# Substitutions in a minibinder against a Flavobacteriaceae MPN domain-containing protein

The target was an MPN domain-containing protein from Flavobacteriaceae.

Target sequence: MKRIATFRDYLGELTVTYKRTEKFIKKIGSSQDAAEFMRPYFEQCMDHQEEFKVLHLNNSNQVVNIHHVSSGSDVGTVVDVKAVVRNILHINTKSAILIHNHPSGGTKFSQSDIDLTRKIKEACLLFDIVVLDSLIITRETYRSMADEGVI

Starting minibinder: MTREEAVEKAQRVVRRFIEIGAMDPEEVGRNAVYDPDADPDDYAVELVFLTMLGQGVETTLEEAEEILASI

Here is the predicted structure of the unmutated complex.
């Protein structure tokens, strides 16, 4: 019998399923597009708490999913790379953009931000999935690792 | 892809996750046994299972645990 893991109550079976909407309504063509699309999803935490999210894109750069990964302290110390990859594999995702906020308003990439991005990028490439960028969002602005040549 | 080729890929993926610091080697050894009352976040067994599915090879949890134990 195949083990099935579900998002429902724990029943001791493992099921891998993916359900997709028939409508792809947002296309991402730049770091600015991604930042503006994602900003509303950070409104509740923008000034209070760091959150880390992953934007999933298909082959046409259309949004197919947003994954909230973690909340709390320095995202580089709390983000579980295997959990990020697990969610990407459950979705028909071809590329991803990483996003987190800085409640302080600072936009500098920490070394832990860079190390985390590189780990996720390397892990995703094992499955031919491309991490296109990593963004910091603040209330006032955003910064892109790809635009600045960091990745 | 043959089952043997898919198993080899799953083993390489787990080894690579350990190498890059995305997975703790102790997770591989400690989480090989299914427990229905535990948190279903046995990432090492699940990573093997998802890798096999991505290759189009049907795999049970027990088979994924055996593959993991053979690393």
């Amino acid at each position: 019998m195949k083990r099935i893991a579900t998002f429902r109550d724990y029943l001791g079976e493992l099921t891998v399923t993916y359900k997709r909407t028939e409508k792809f309504i947002k296309k991402i063509g730049s770091s600015q597009d991604a930042a503006e699309f994602m900003r509303p999803y950070f409104e509740q935490c923008m000034d209070h708490q760091e959150e880390f999210k992953v934007l999933h894109l298909n082959n046409s750069n259309q949004v197919v999913n947003i994954h909230h990964v973690s909340s709390g302290s320095d995202v580089g110390t709390v983000v579980d790379v295997k959990a990020v990859v697990r969610n990407i594999l459950h979705i028909n995702t071809k590329s991803a953009i990483l996003i987190h906020n800085h409640p302080s308003g600072g936009t500098k990439f920490s070394q832990s931000d860079i190390d985390l991005t590189r780990k996720i990028k390397e892990a995703c490439l094992l499955f031919d999935i491309v991490v296109l960028d990593s963004l910091i969002i603040t209330r006032e602005t955003y910064r892109s690792m790809a635009d600045e040549g960091v990745i | 892809m043959t089952r043997e080729e898919a198993v080899e890929k799953a083993q390489r993926v787990v080894r690579r996750f350990i190498e890059i610091g995305a997975m703790d080697p102790e997770e591989v050894g400690r989480n090989a046994v299914y427990d229905p009352d535990a948190d279903p976040d046995d990432y090492a067994v699940e990573l093997v299972f998802l890798t096999m599915l991505g290759q189009g090879v049907e795999t049970t949890l027990e088979e994924a645990e055996e593959i993991l134990a053979s690393i």

All structures and binding outcomes here are predictions from computed models, not measurements.

## p.Val33Ala

With p.Val33Ala, predicted binding remained about the same. Neither side chain made steady target contact from this binder loop, although the pose shifted and binder Phe49 left target Leu14. The starting design stayed in place.

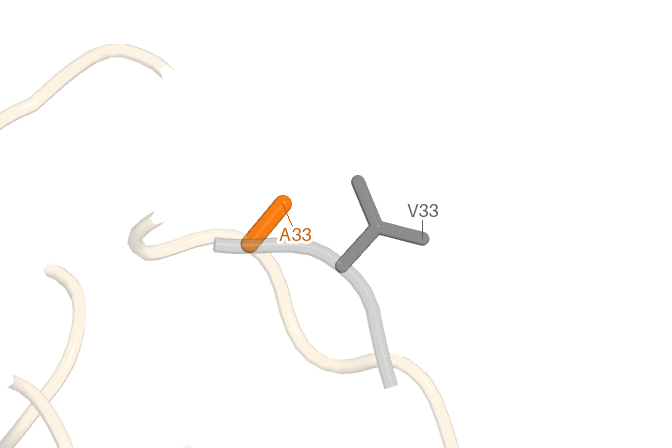
Binder p.Val33Ala, with the old side chain gray and the new one orange; target residues, blue in these close-ups, are too distant to appear. Each close-up shows one of several predicted models, with close polar atoms joined by dashes; the discussion ignores those that don't recur across predictions.

## p.Asp35Ala and p.Leu47Ala

This variant was predicted to bind less strongly and was dropped. Binder Asp35 had lacked steady target contact, and Leu47 had only grazed target Phe127. The variant had no reliable pose, so contacts could not explain the loss.

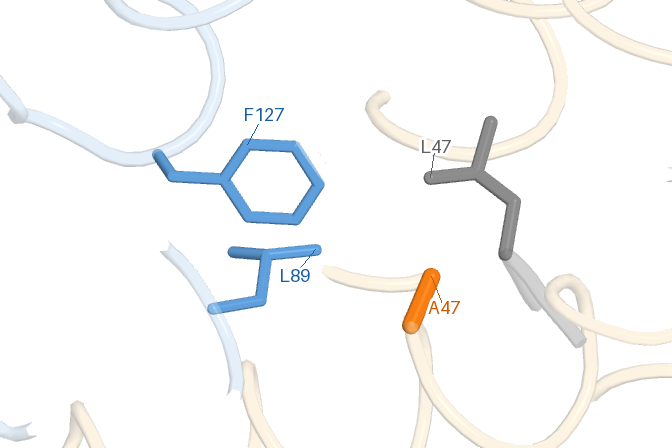
Binder p.Leu47Ala near target Leu89 and Phe127.

## p.Phe17Tyr and p.Asp42Leu

When these substitutions were modeled, the complex was stabilized, and both were carried forward. Like the phenylalanine before it, Tyr17 in the binder's first helix packed against target Val85, Ala123, Leu126 and Phe127. It lost target Lys82 but added a hydrogen bond to the backbone of target Ala123, which phenylalanine cannot form without a hydroxyl.

Binder Leu42 packed on target Arg86, where the aspartate had made no steady contact. The pose shifted, and binder Asp41 switched its salt bridge from target Arg86 to Lys82. Either substitution could have contributed.

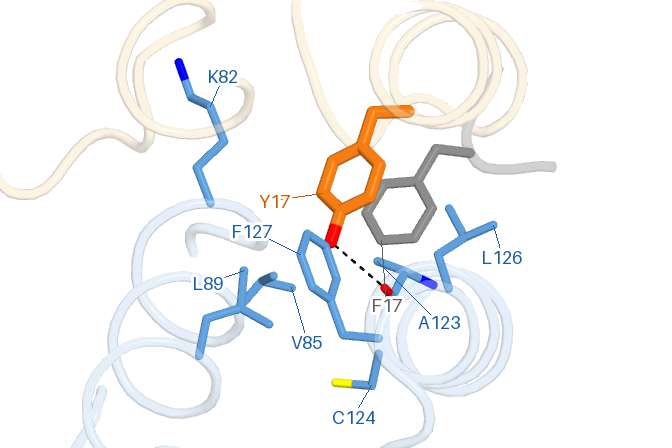
Binder p.Phe17Tyr among target Lys82, Val85, Ala123, Leu126 and Phe127.

## p.Gly29Pro

Adding p.Gly29Pro was predicted to make the binder bind far better, and it was kept. Neither residue at this site in the binder's second helix touched the target steadily. The pose moved, however: binder Asp41 regained target Arg86 and escaped the like charge of target Asp80, while binder Tyr43 settled against target Lys82. Proline restricts the backbone, so it may have favored a better-fitting shape.

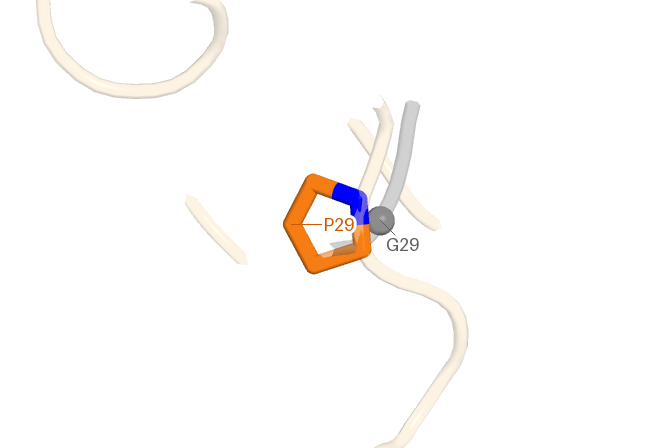
Binder p.Gly29Pro, with no target residue near enough to draw.

## p.Phe49Leu and p.Gln55Asn

This form was predicted to grip the target less tightly and was set aside. In the binder's third helix, Phe49 had packed against target Ala5 and Phe7, contacts the smaller leucine did not maintain. Binder Val45 also left target Phe7 as the pose shifted. Binder position 55 had no steady contact either way, making the lost packing a plausible cause.

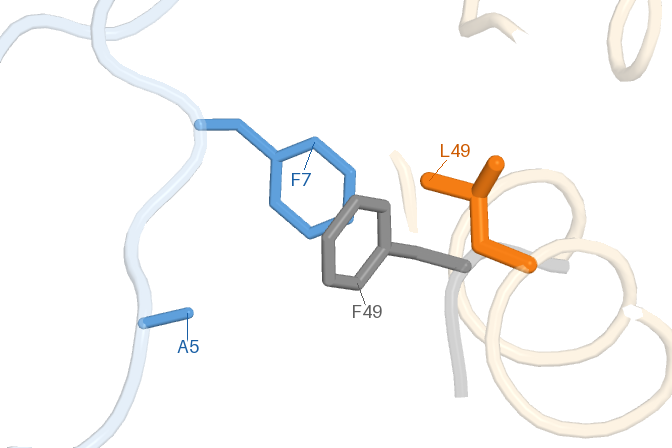
Binder p.Phe49Leu near target Ala5 and Phe7.

## p.Arg16Asn, p.Leu42Glu and p.Leu50Val

Here computed binding deteriorated sharply, and nothing was retained. Binder Arg16 had formed a salt bridge with target Glu122 and packed on Leu126. Binder Leu42 had rested on target Phe7, and binder Leu50 on target Leu89 and Phe127. The substitutions removed a positive charge, added a negative one and shortened a greasy side chain. No dependable pose emerged to show which mattered.

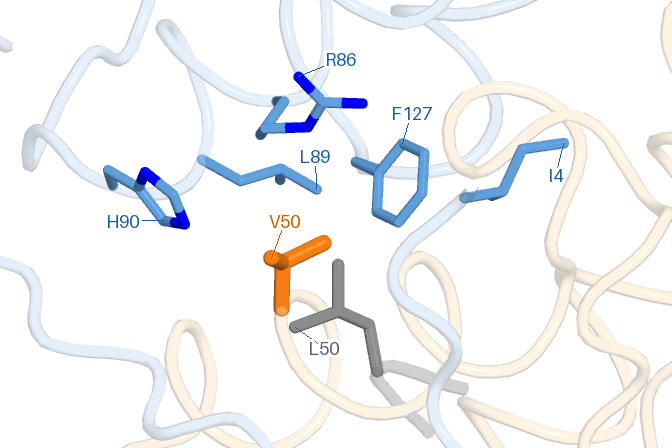
Binder p.Leu50Val near target Arg86, Leu89, His90 and Phe127.

## p.Asn31Gln

The p.Asn31Gln variant was predicted to bind much less strongly and was discarded. Neither amide made steady target contact from the binder's second helix. The pose shifted and binder Val45 lost target Phe7, but that hardly explained so large a drop.

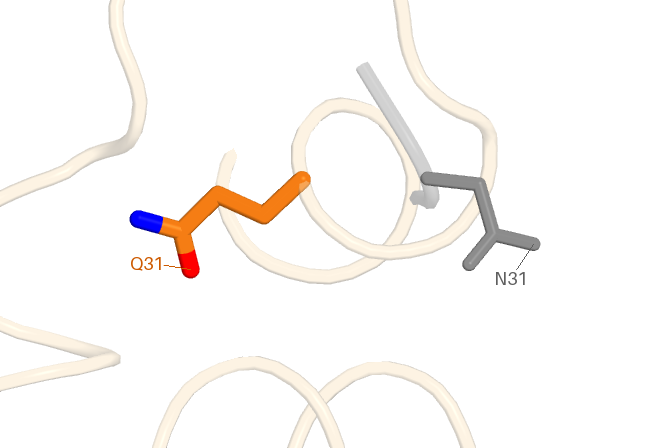
Binder p.Asn31Gln, with the old binder laid onto the new pose and no target residue close enough to show.

## p.Val13Ile, p.Met52Phe and p.Leu53Glu

When these were modeled together, the complex was stabilized, giving a new best design so far. Binder Ile13 packed on target Phe127 as valine had, and its extra carbon may have improved the fit. Binder positions 52 and 53 had no steady target contact before or after, and binder Asp41 lost its salt bridge to target Arg86. The contacts did not single out a cause.

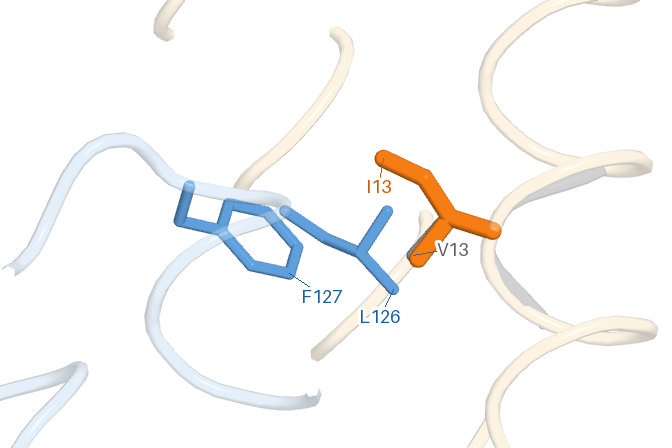
Binder p.Val13Ile beside target Leu126 and Phe127.

## p.Ala22Val, p.Pro40Met and p.Glu46Met

These substitutions made little predicted difference to binding and were not adopted. In a binder loop, Ala22 had only brushed the target, whereas valine packed on target Val81, Lys82 and Lys119. Binder Met46 traded the glutamate's salt bridge with target Arg86 for packing on Arg86 and His90. Binder position 40 remained without steady contact. Gains and losses may have canceled.

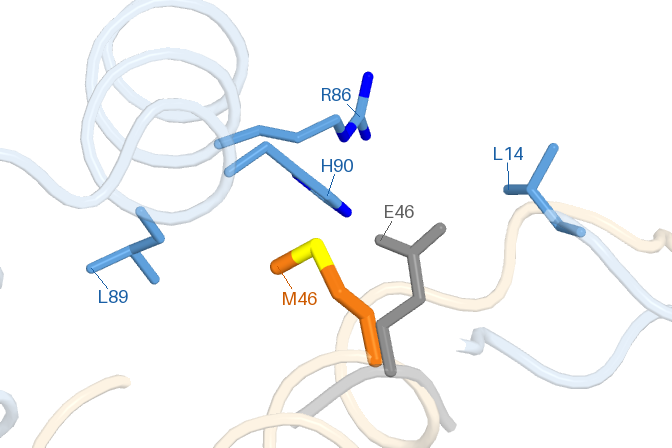
Binder p.Glu46Met near target Arg86, Leu89 and His90.

## p.Ile20Thr and p.Glu27Asn

This form was predicted to hold the target far less tightly and was rejected. Binder Ile20 had packed against target Glu122 and Ala123, and binder Glu27 had formed a salt bridge with target Lys82. Threonine offers less nonpolar surface and asparagine has no charge, so both contacts may have suffered, though the variant gave no trustworthy pose.

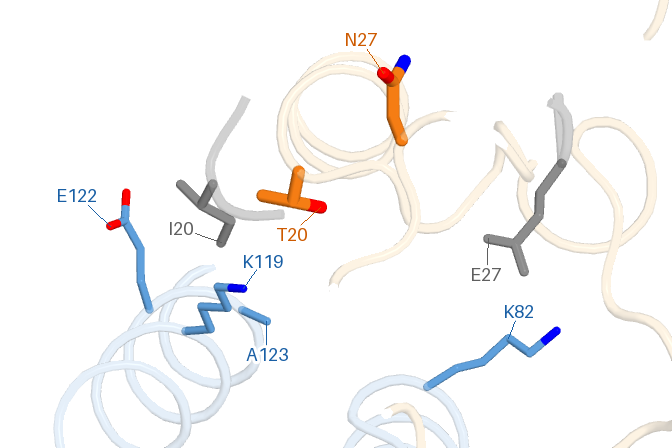
Binder p.Ile20Thr and p.Glu27Asn laid onto the earlier pose, near target Lys82, Lys119, Glu122 and Ala123.

## p.Ile13Leu and p.Leu61Ile

For this pair, predicted binding deteriorated greatly, so neither was kept. Binder Leu13 retained target Phe127 and added Leu126. In the fourth helix, binder position 61 went from skimming target Phe7 to packing on target Ile4. The added contacts did not explain the decline, though the altered branching may have contributed to an accompanying shift in pose.

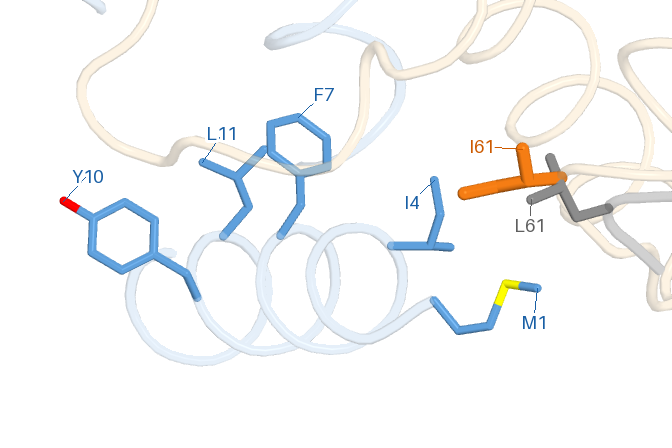
Binder p.Leu61Ile near target Ile4, Phe7, Tyr10 and Leu11.

## p.Tyr17Phe, p.Leu42Gln and p.Phe49Leu

This design was predicted to bind less strongly and went no further. Binder Phe17 preserved the tyrosine's packing but lost the hydrogen bond to the backbone of target Ala123. Binder Leu49 gave up target Thr6 and Phe7, echoing the earlier leucine there, while binder position 42 stayed marginal. Both lost interactions were plausible costs.

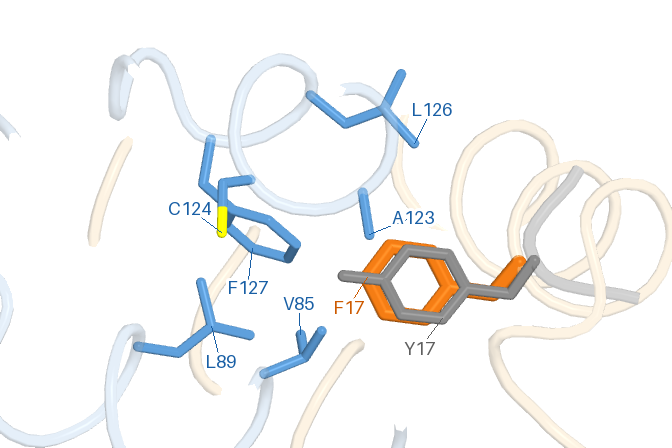
Binder p.Tyr17Phe among target Val85, Ala123, Leu126 and Phe127.

## p.Tyr17Phe, p.Leu42Glu and p.Tyr43Glu

In the model, this combination strongly destabilized the complex, and it was dropped. Binder Phe17 again lacked the backbone hydrogen bond, and Glu42 had no steady target contact. Binder Tyr43 had packed on target Lys82 and Arg86. Its replacement formed a salt bridge with Arg86 but sat near target Asp80, where repulsion may have offset that attraction. As the pose shifted, binder Asp41 lost target Lys82 and binder Leu50 lost target Phe127.

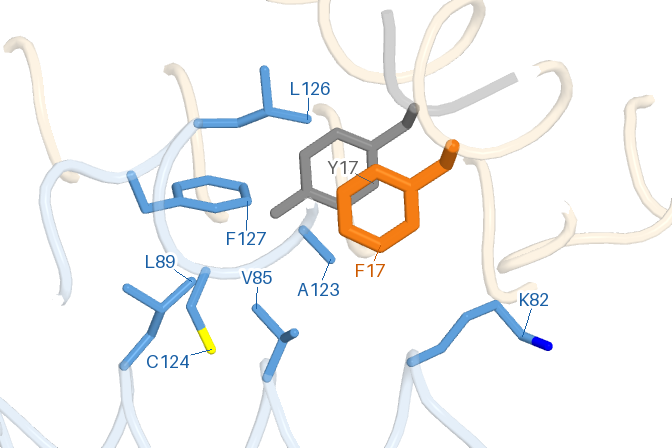
Binder p.Tyr17Phe near target Lys82, Val85, Ala123, Leu126 and Phe127.

## p.Asp39Asn and p.Glu65Arg

These substitutions were predicted to make the binder bind better, and both joined the best design so far. Neither position touched the target steadily, before or after, but binder Asp41 recovered its salt bridge with target Arg86. Making this acidic binder less negative may have helped indirectly.

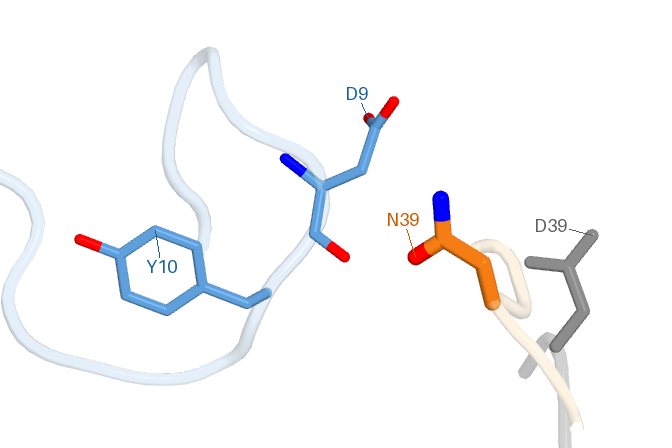
Binder p.Asp39Asn near target Asp9 and Tyr10.

## p.Val45Ala and p.Leu47Ala

The double-alanine form was predicted to grip much less tightly and was not kept. Binder Leu47 had packed on target Phe127, while Val45 had no steady target contact. As with the earlier design containing p.Leu47Ala, no convincing pose was found. That suggested a need for bulk at binder position 47, although the substitution was never tested alone.

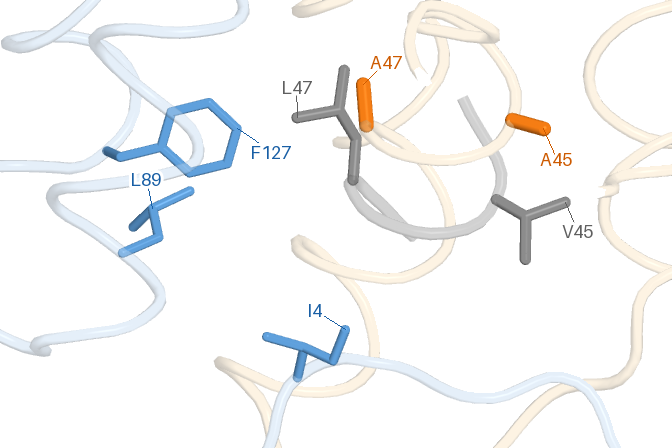
Binder p.Leu47Ala and p.Val45Ala near target Ile4, Leu89 and Phe127.

## p.Ala22Leu and p.Arg65Glu

With this pair, computed binding weakened, and the best design so far stood. Binder Leu22 packed on target Val81 and Lys119, which alanine had only grazed. But the pose shifted, binder Glu27 and Tyr43 lost their packing on target Lys82, and binder Asp41 lost target Arg86. Either the larger loop residue or the restored negative charge at binder position 65, still without steady contact, could have been responsible.

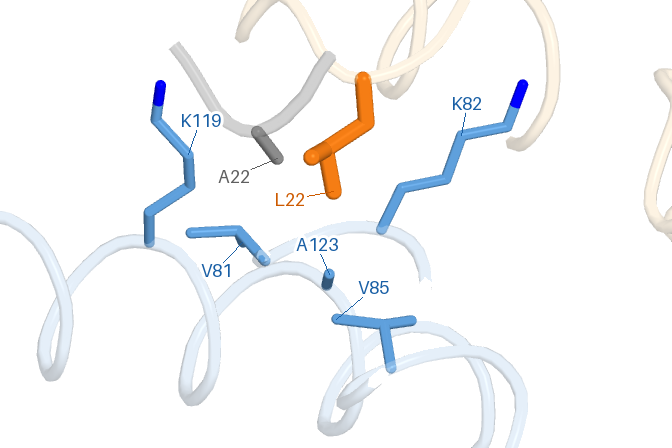
Binder p.Ala22Leu near target Val81, Lys82, Lys119 and Ala123.

## p.Leu42Met

The p.Leu42Met variant was predicted to bind about as strongly, so leucine stayed. Both side chains only brushed target Arg86, consistent with a peripheral binder loop position that accepted either nonpolar residue.

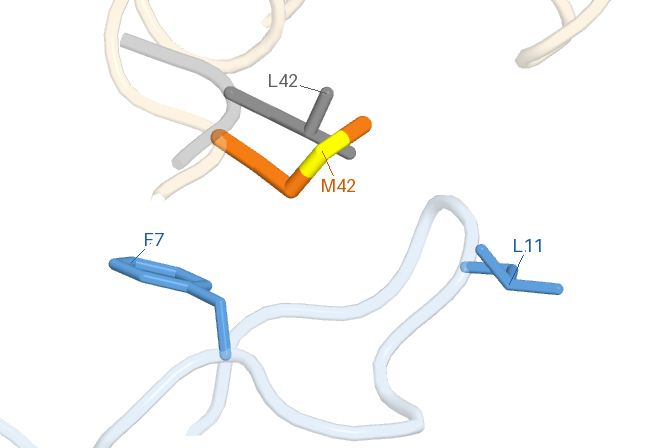
Binder p.Leu42Met near target Phe7 and Leu11.

## p.Leu47Ile and p.Leu61Ile

When these were modeled, the complex was essentially unaffected, and neither was adopted. Binder Ile47 maintained the leucine's packing on target Phe127, and binder position 61 had no steady contact in either form. Tolerance of p.Leu61Ile here pointed toward p.Ile13Leu as the earlier problem, though the surrounding sequence had since changed.

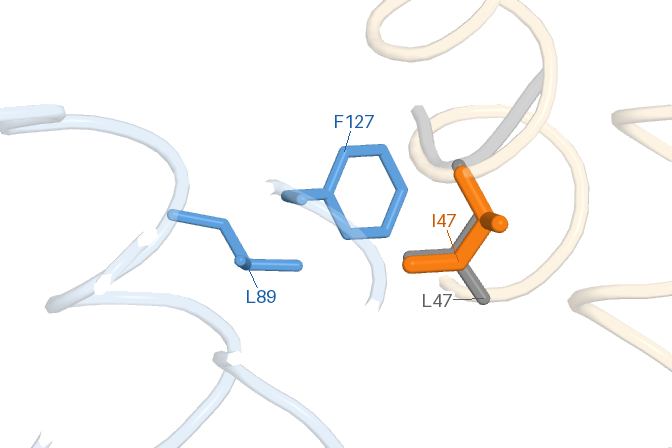
Binder p.Leu47Ile beside target Leu89 and Phe127.

## p.Ile20Arg and p.Ala22Phe

These substitutions were predicted to make the binder bind worse and were left out. Binder Arg20 gained a salt bridge with target Glu122 but lost the isoleucine's packing on Ala123. Binder Phe22 packed on target Lys119, Glu122 and Ala123, far beyond the alanine's light touch. The additions may not have made up for isoleucine's fit.

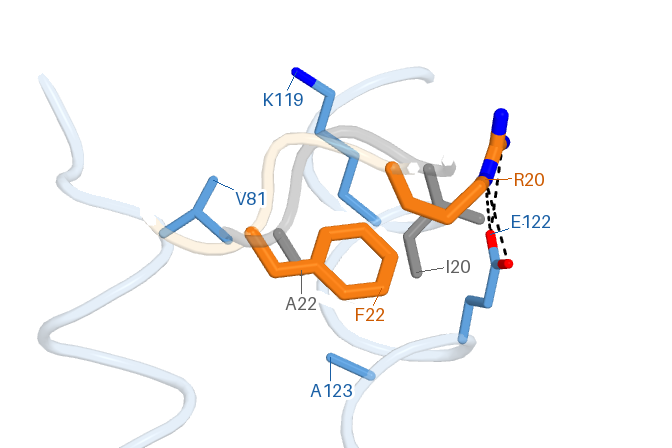
Binder p.Ala22Phe and p.Ile20Arg near target Val81, Lys119, Glu122 and Ala123.

## What the predictions favor against this target

The best design overall carried p.Val13Ile, p.Phe17Tyr, p.Gly29Pro, p.Asp39Asn, p.Asp42Leu, p.Met52Phe, p.Leu53Glu and p.Glu65Arg. It was predicted to bind far better than the starting design, with a confidently modeled interface.

Final minibinder: MTREEAVEKAQRIVRRYIEIGAMDPEEVPRNAVYDPDANPDLYAVELVFLTFEGQGVETTLEEAREILASI

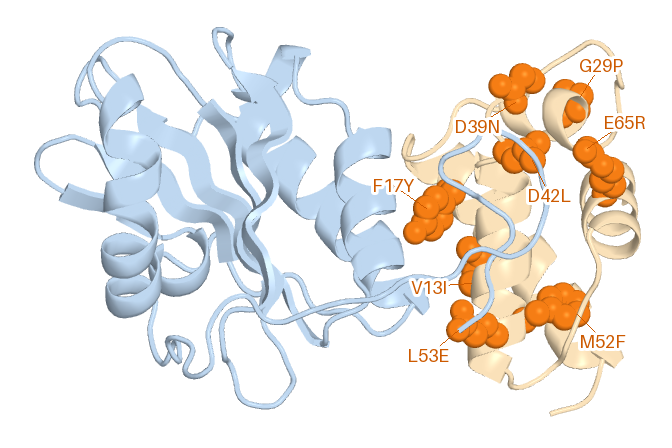
The final complex, with the target pale blue, the binder pale orange and side chains that differ from the start as orange spheres.

The predictions favor nonpolar packing around target Phe127, supplied by binder Ile13, Tyr17, Leu47 and Leu50, with isoleucine also acceptable at 47. Tyrosine suits binder position 17, apparently because it combines packing with a hydrogen bond to the target's Ala123 backbone. Nearby, binder Ile20 covers target Glu122 and Ala123.

Around this patch, they favor complementary charges: binder Arg16 with target Glu122, binder Glu27 with target Lys82, and binder Asp41 with target Lys82 and Arg86. Binder Tyr43 packs on those same basic residues. In the final model, binder Glu46 pairs with target Arg86 and hydrogen-bonds to His90, though a design with methionine there fared similarly, and binder Glu53 reaches target Arg3. Away from the interface, single substitutions support proline at binder position 29 and asparagine over glutamine at 31.

Other cautions come from combined substitutions and are less certain. The predictions discourage smaller side chains at binder positions 47, 49 and 50, leucine at 13, polar replacements at 20, bulky residues at 22, loss of charge at 16 or 27, and an acid at 43, close to target Asp80.